Side-chain swaps in a minibinder against an EthD family reductase

The binder covered a surface of an EthD family reductase from Hyphomicrobiales where a helical stretch runs through an alanine-rich loop into a strand. Much of this surface is nonpolar, with a few charged side chains and backbone groups available for hydrogen bonds. Every structure and binding outcome here was predicted by computation, and none was measured.

Target sequence: MHKLIALYNHPADIIQFRQHLEQVHLPLVSKFQNLRAMRHAFDIAGGDNSPYYALVECEFDTRDAMQAALDSPEGAAAAADVPNYAAAGVTILTYEVAAQLRCERFSGDAR

Starting binder, 82 residues: SDDDPNETPEERRARVRRKLREMRQNVRTQEAQVSRFAARYFEMRAEGAPEDDVRDQLFSVRLQAIVLAGFERRLAEFIRNN

Co-folded model of the target and the binder:
């Protein structure tokens, strides 16, 4: 499993940021082939010194699947849209998921 | 804004200068990010980090550079139009 996370600095216009991200940017990202899941959050907690207001998380099966999606025309279109709403800046991180822990309480089934 | 019919030429020039300063600072912010990711890439190479980790860091540098190029294009378009 391979993931991308975009961390967004605090925007000057929060209303415009949220509207554009949800109405324009995330629809562009949803066109990625190989994308398995996408999640986003606003007002993320990090203490008084955190530069980050929001995040988007994208999940792929493999490194190659992630790289192919980001190198595609759909990936280029999404990257080109970032300045339209994230003028304050963005940090893009990618990583391989090392392990998943499943607790029996989280499974929740009769097994 | 182009939507303000009462804006004087001097007011328009001041607005354009202010926007230009903001857009240039935004480019500098993304330039600094690319530089930090590139510095990390070279550190990993010097430390002999695993090849897959070095390759992933290089891909991250490329992603940040693509984002920077988007900010640069938006700035260039603004300059052409104003």

From the binder's first helix, N26 met target A87 in the loop, while Q33 and F37 lay against the strand. From its second helix, D56 and R62 formed salt bridges with target R63 and D71, F59 and L63 covered target L70, and Q64 hydrogen-bonded to the backbone of target I92. Binder F71 and R74 sat by target P83. Each mutant was built on the baseline, the best design so far, and compared with it.

The mutant Q30W with F71L scored below the baseline. Binder Q30 had only grazed target G89 and V90, whereas F71 had covered target P83, A86 and A87. The mutant could not be placed reliably on the target, so no new contacts were available to explain the loss.

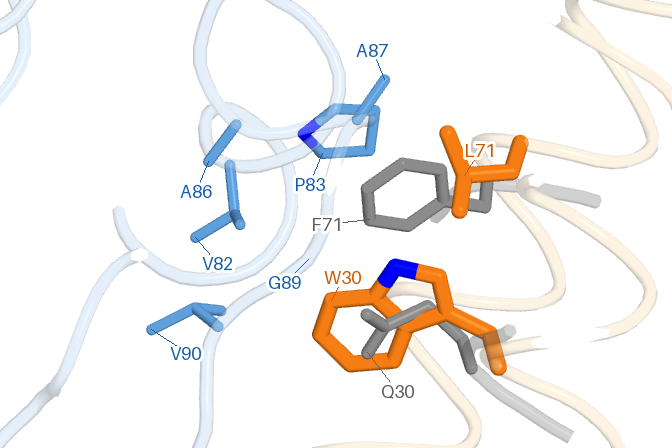
F71L and Q30W near target V82, P83, A86, A87, G89 and V90, with old side chains gray, new ones orange and target residues blue. In every panel, a dashed line is a polar contact in that particular model; the description keeps to bonds found in a majority of the models.

V67Y with F71Y left predicted affinity about the same. On the second helix, Y67 rested on target A79, V82 and I92, where valine had made only light contact, and Y71 added a hydrogen bond to the backbone of target A86. Binder D52 and F59 lost contact with target R63 and M66, respectively, which may have offset the gains.

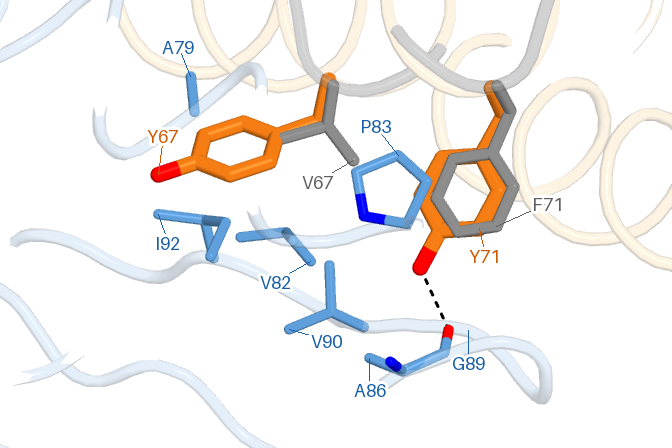
F71Y and V67Y with target A79, V82, P83, A86 and I92.

F59K with G70A also scored level with the baseline. Binder F59 had lain across target M66, Q67 and L70, but lysine merely brushed Q67, and the salt bridge to target D71 disappeared. The new alanine settled on target P83, so a loss and a gain may have cancelled.

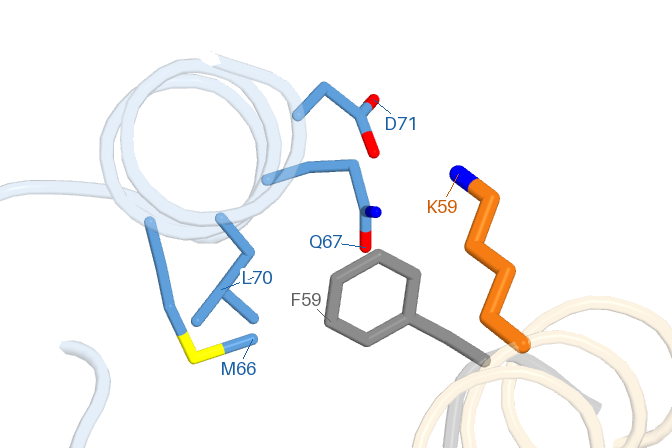
F59K beside target M66, Q67, L70 and D71.

With I66M and R74K, the modelled interaction got much stronger. Binder I66 had hardly reached target A79, while the longer, flexible methionine lay against both A76 and A79. Lysine kept arginine's contact with target P83 and hydrogen bond to N84, though not its bond to the P83 backbone, and binder F71 gained target V82. Better coverage of the nonpolar helix seemed a likely cause, although neither swap was tested alone. Both were carried forward.

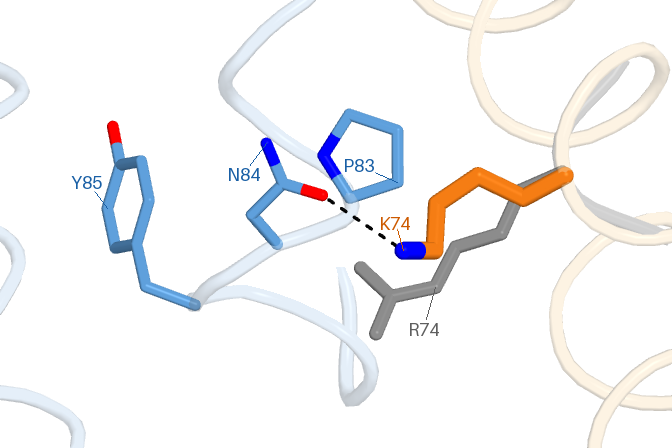
R74K beside target P83, N84 and Y85.

Predicted affinity was lower for V67F with F71Y. Binder F67 extended valine's contact with target V82 to A79 and I92, and Y71 again bonded to the backbone of target A86. These added contacts did not explain the decline.

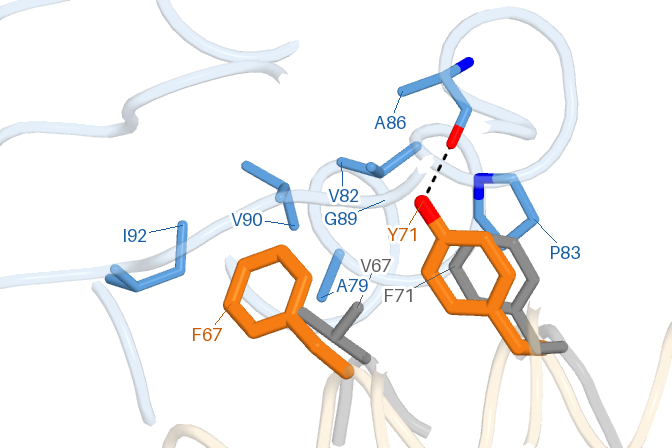
F71Y and V67F with target A79, V82, P83, A86 and I92.

Q64W with K74E was predicted to diminish binding sharply, and no dependable arrangement of the complex emerged. The swaps replaced the binder's hydrogen-bond partners for target I92 and N84. A bulky ring may have fitted poorly against the strand, but its effect could not be separated from the charge reversal.

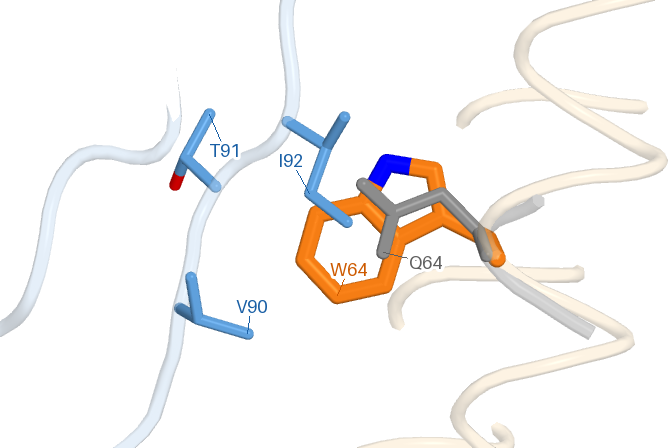
Q64W beside target V90, T91 and I92.

S60A with G70A scored above the baseline and replaced it. Binder S60 had only skimmed target T94, and A60 made no lasting contact. The methyl group of binder A70 met target A80 and P83, where glycine had scarcely reached, although F71 lost target A86. Alanine may have filled a small gap, and either swap could have steadied the second helix, since alanine favors helices.

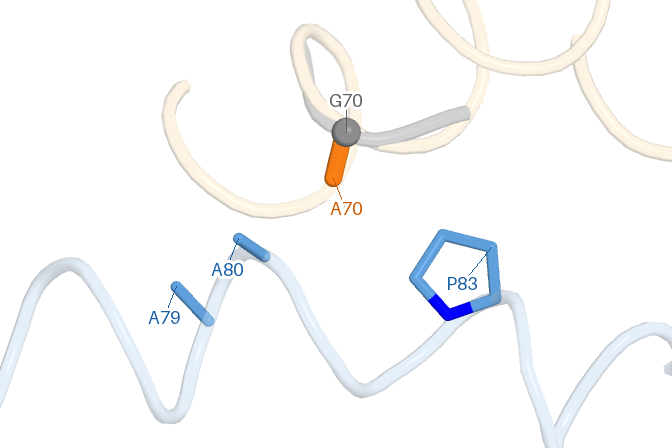
G70A beside target A79, A80 and P83.

The modelled interaction got weaker with Q30Y and K74S. Tyrosine kept the hydrogen bond that binder Q30 now made to the backbone of target V90, but serine lost lysine's bond to target N84, probably being too short. The binder's hold on target T91 and M66 also loosened, and either swap could have been responsible.

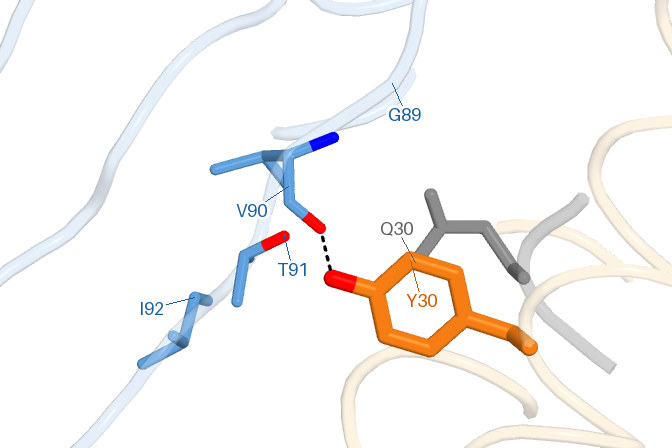
Q30Y beside target G89, V90, T91 and I92.

F59I with Q64E lowered predicted affinity. Isoleucine touched target R63, M66 and Q67 but no longer L70. Glutamate preserved the bond to the backbone of target I92, while binder V67 lost target V90. The branched isoleucine may have lacked the reach of the ring.

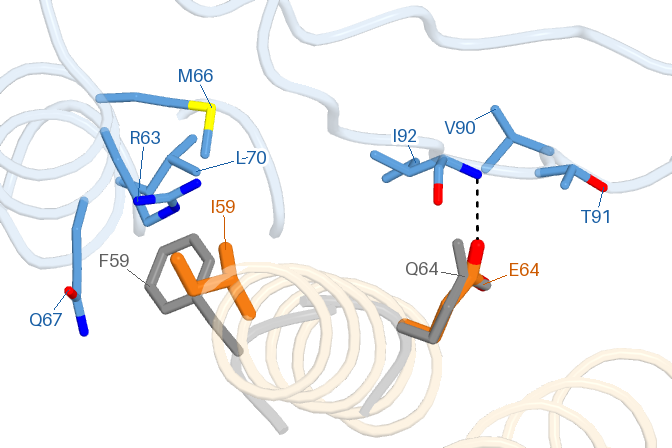
F59I and Q64E with target R63, M66, Q67, L70 and I92.

Q33F with A70R scored far below the baseline, and its position on the target was uncertain. Binder Q33 had hydrogen-bonded to target T91, and A70 had fitted against target A80 and P83. Crowding by the long, charged arginine was plausible, though this pair could not establish it.

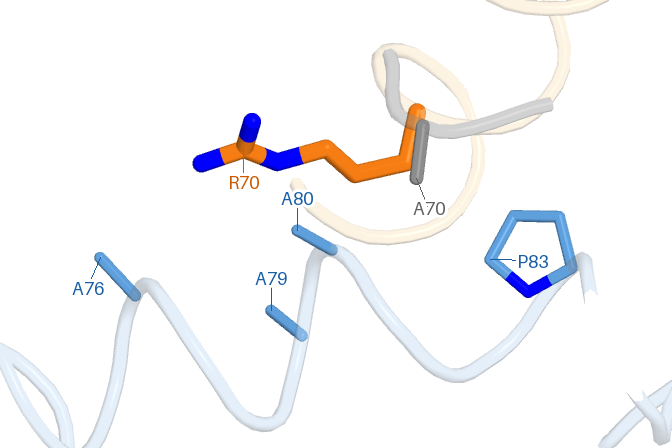
A70R beside target A76, A79, A80 and P83.

For F59S with K74Y, predicted affinity was much lower. Serine traded the ring's spread over target M66, Q67 and L70 for a hydrogen bond to Q67. Tyrosine stayed on target P83 without bonding to N84. The second helix thus gave up nonpolar coverage at one site and a polar link at another, and both may have mattered.

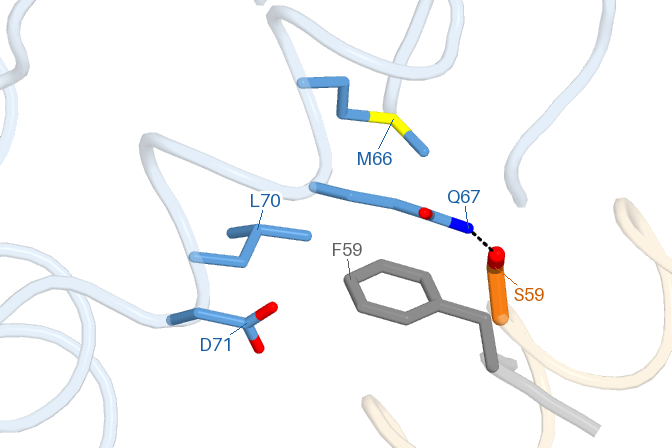
F59S beside target M66, Q67, L70 and D71.

V67F with A70F made the modelled interaction much weaker. Binder residue 67 moved from target V90 to A79, V82 and I92, while F70 added target A79 to alanine's contacts with A80 and P83. Two rings converging on the same target alanine may have been too bulky, although the contacts alone showed no clear fault.

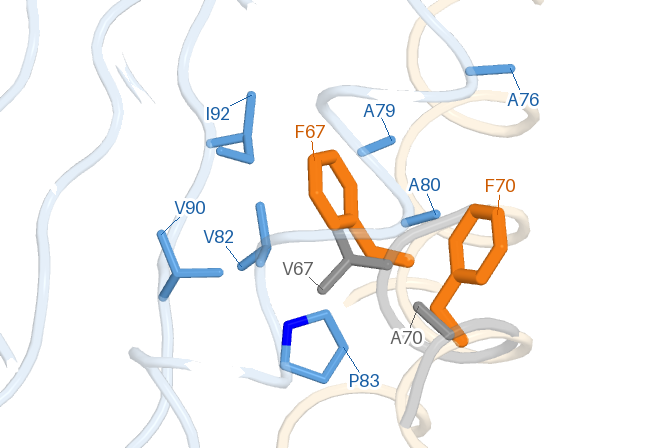
A70F and V67F with target A79, A80, V82, P83, V90 and I92.

A large drop in predicted affinity followed Q30I with F59N. Isoleucine, lacking a polar side chain, lost the bond to the backbone of target V90, and asparagine made only glancing contacts where the ring had been. New salt bridges from binder D52 and R55 to target R63 and D64 apparently did not compensate.

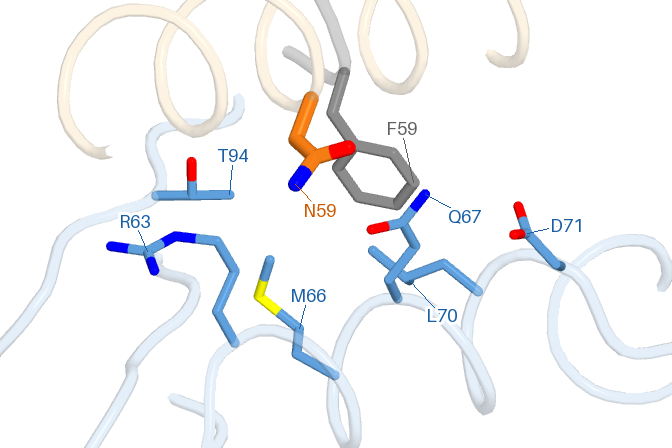
F59N beside target R63, M66, Q67, L70 and T94.

F59D with K74R scored far below the baseline. Aspartate formed a salt bridge with target R63 but gave up M66, Q67 and L70, and binder A70 lost target A80. Because arginine retained lysine's contacts with target P83 and N84, removal of the ring seemed the likelier cause.

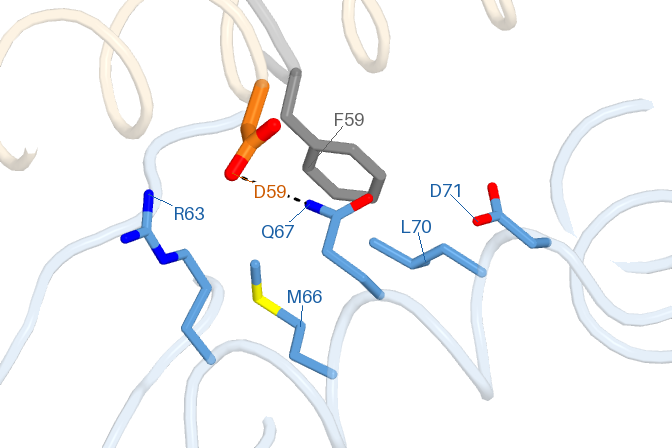
F59D beside target R63, M66, Q67 and L70.

Q30W with D56Y was predicted to diminish binding greatly. Tyrosine reached target H2 and hydrogen-bonded to T94 and Y95, but could not keep the salt bridge to R63. Tryptophan leaned on target V90 without glutamine's hydrogen bond. Binder Q33 also lost its bond to target T91, and F37 left target T91 and L93, suggesting that the added bulk disturbed the first helix.

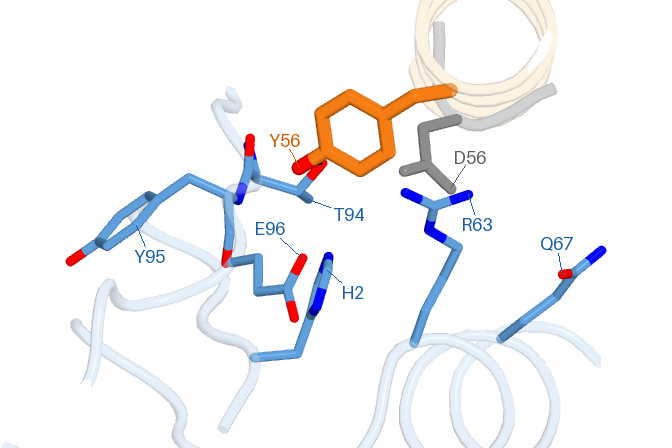
D56Y beside target H2, R63, T94 and Y95.

Predicted affinity was higher with Q33L and R55A, and this mutant became the baseline. On the first helix, leucine stayed against target T91 without glutamine's hydrogen bond, perhaps suiting the threonine's methyl group. Binder residue 55 had no persistent target contact before or after, so the contacts did not settle which swap helped.

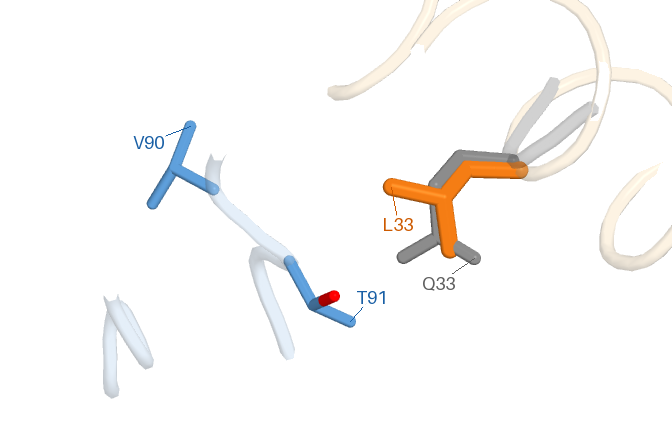
Q33L beside target V90 and T91.

D52G with F59I weakened the modelled interaction. Binder D52 had by now no stable contact, whereas the glycine backbone bonded to target R63. Isoleucine again exchanged target L70 for R63, and new bonds from binder D56 to target H2 and T94 seemingly fell short of making up for it. Glycine may also have loosened the helix.

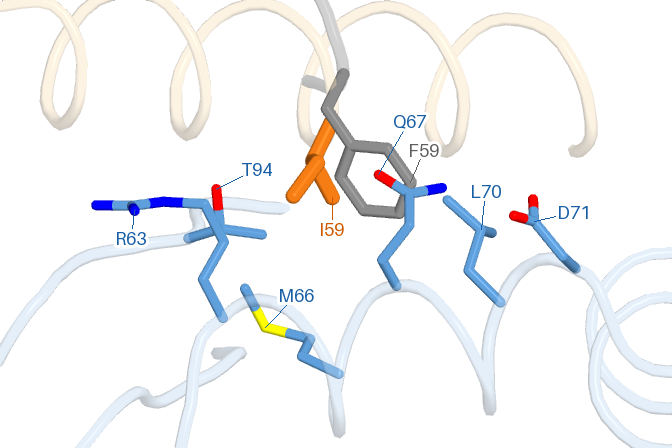
F59I beside target R63, M66, Q67, L70 and T94.

N26A with Q64E made no appreciable difference to predicted affinity, and the baseline was kept. Alanine still touched target A87 but lost the hydrogen bond to it. Binder Q64 had bonded to the backbone of target V90 and I92, and glutamate kept only I92. Binder Q30 picked up a bond to target V90, possibly compensating.

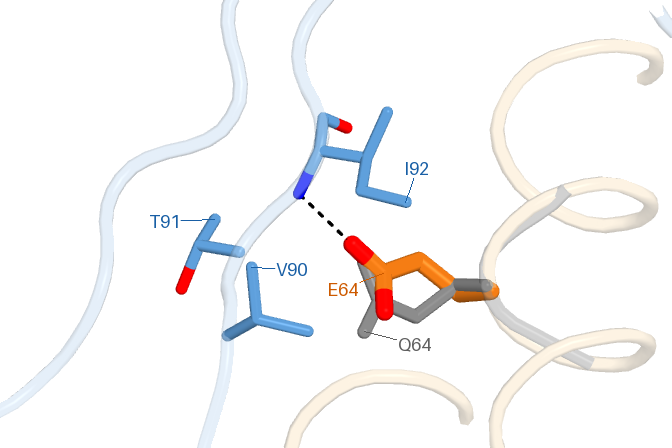
Q64E beside target V90, T91 and I92.

F59I with A69G scored below the baseline. Binder residue 69 had no regular target contact in either form. Isoleucine once more took up target R63 in place of L70, and binder V67 lost target V90. The recurring pattern pointed to F59I, although glycine could have cost some helix stability.

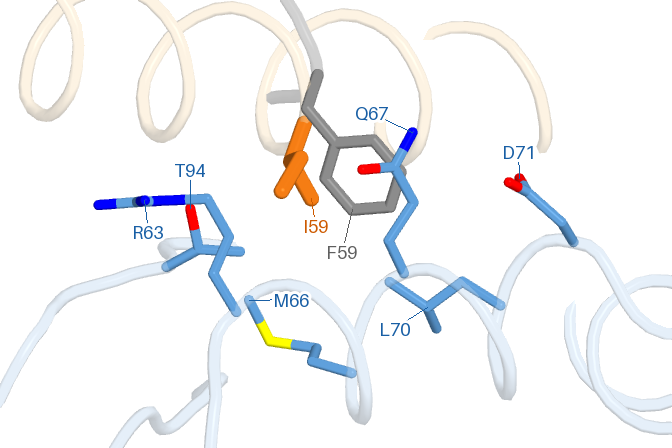
F59I with target R63, M66, Q67 and L70.

The best design overall was the mutant that added Q33L and R55A to the earlier I66M, R74K, S60A and G70A. It scored far above the start, and its interface was predicted with confidence.

Final binder: SDDDPNETPEERRARVRRKLREMRQNVRTQEALVSRFAARYFEMRAEGAPEDDVADQLFAVRLQAMVLAAFERKLAEFIRNN

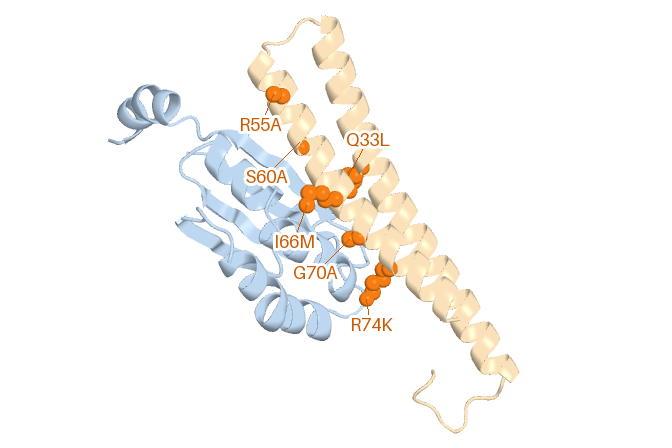
The whole final complex, with the target pale blue, the binder pale orange and side chains that differ from the start as orange spheres.

Along the target's helical stretch, the predictions favored nonpolar side chains matched to the available space. These were phenylalanine at binder position 59 over target M66, Q67 and L70, leucine at 63 between target L70 and I92, methionine at 66 over target A76 and A79, alanine at 70 against target A80 and P83, and phenylalanine at 71 by the loop. Binder L33, F37 and V67 covered the strand. The favored polar links ran from binder Q64 to the strand backbone, from binder K74 to target N84, and from binder D56 and R62 to target R63 and D71.

Because swaps came in pairs, preferences at single positions remained inferences. The predictions argued against small polar residues or isoleucine at binder position 59, where only lysine, paired with G70A, broke even. They also disfavored bulky residues at binder positions 64 and 70 and hydrophobic or aromatic replacements for Q30, and they showed no benefit from a ring at 67. Extra hydrogen bonds or salt bridges did not raise predicted affinity in mutants that gave up the nonpolar contacts of binder F37 or F59.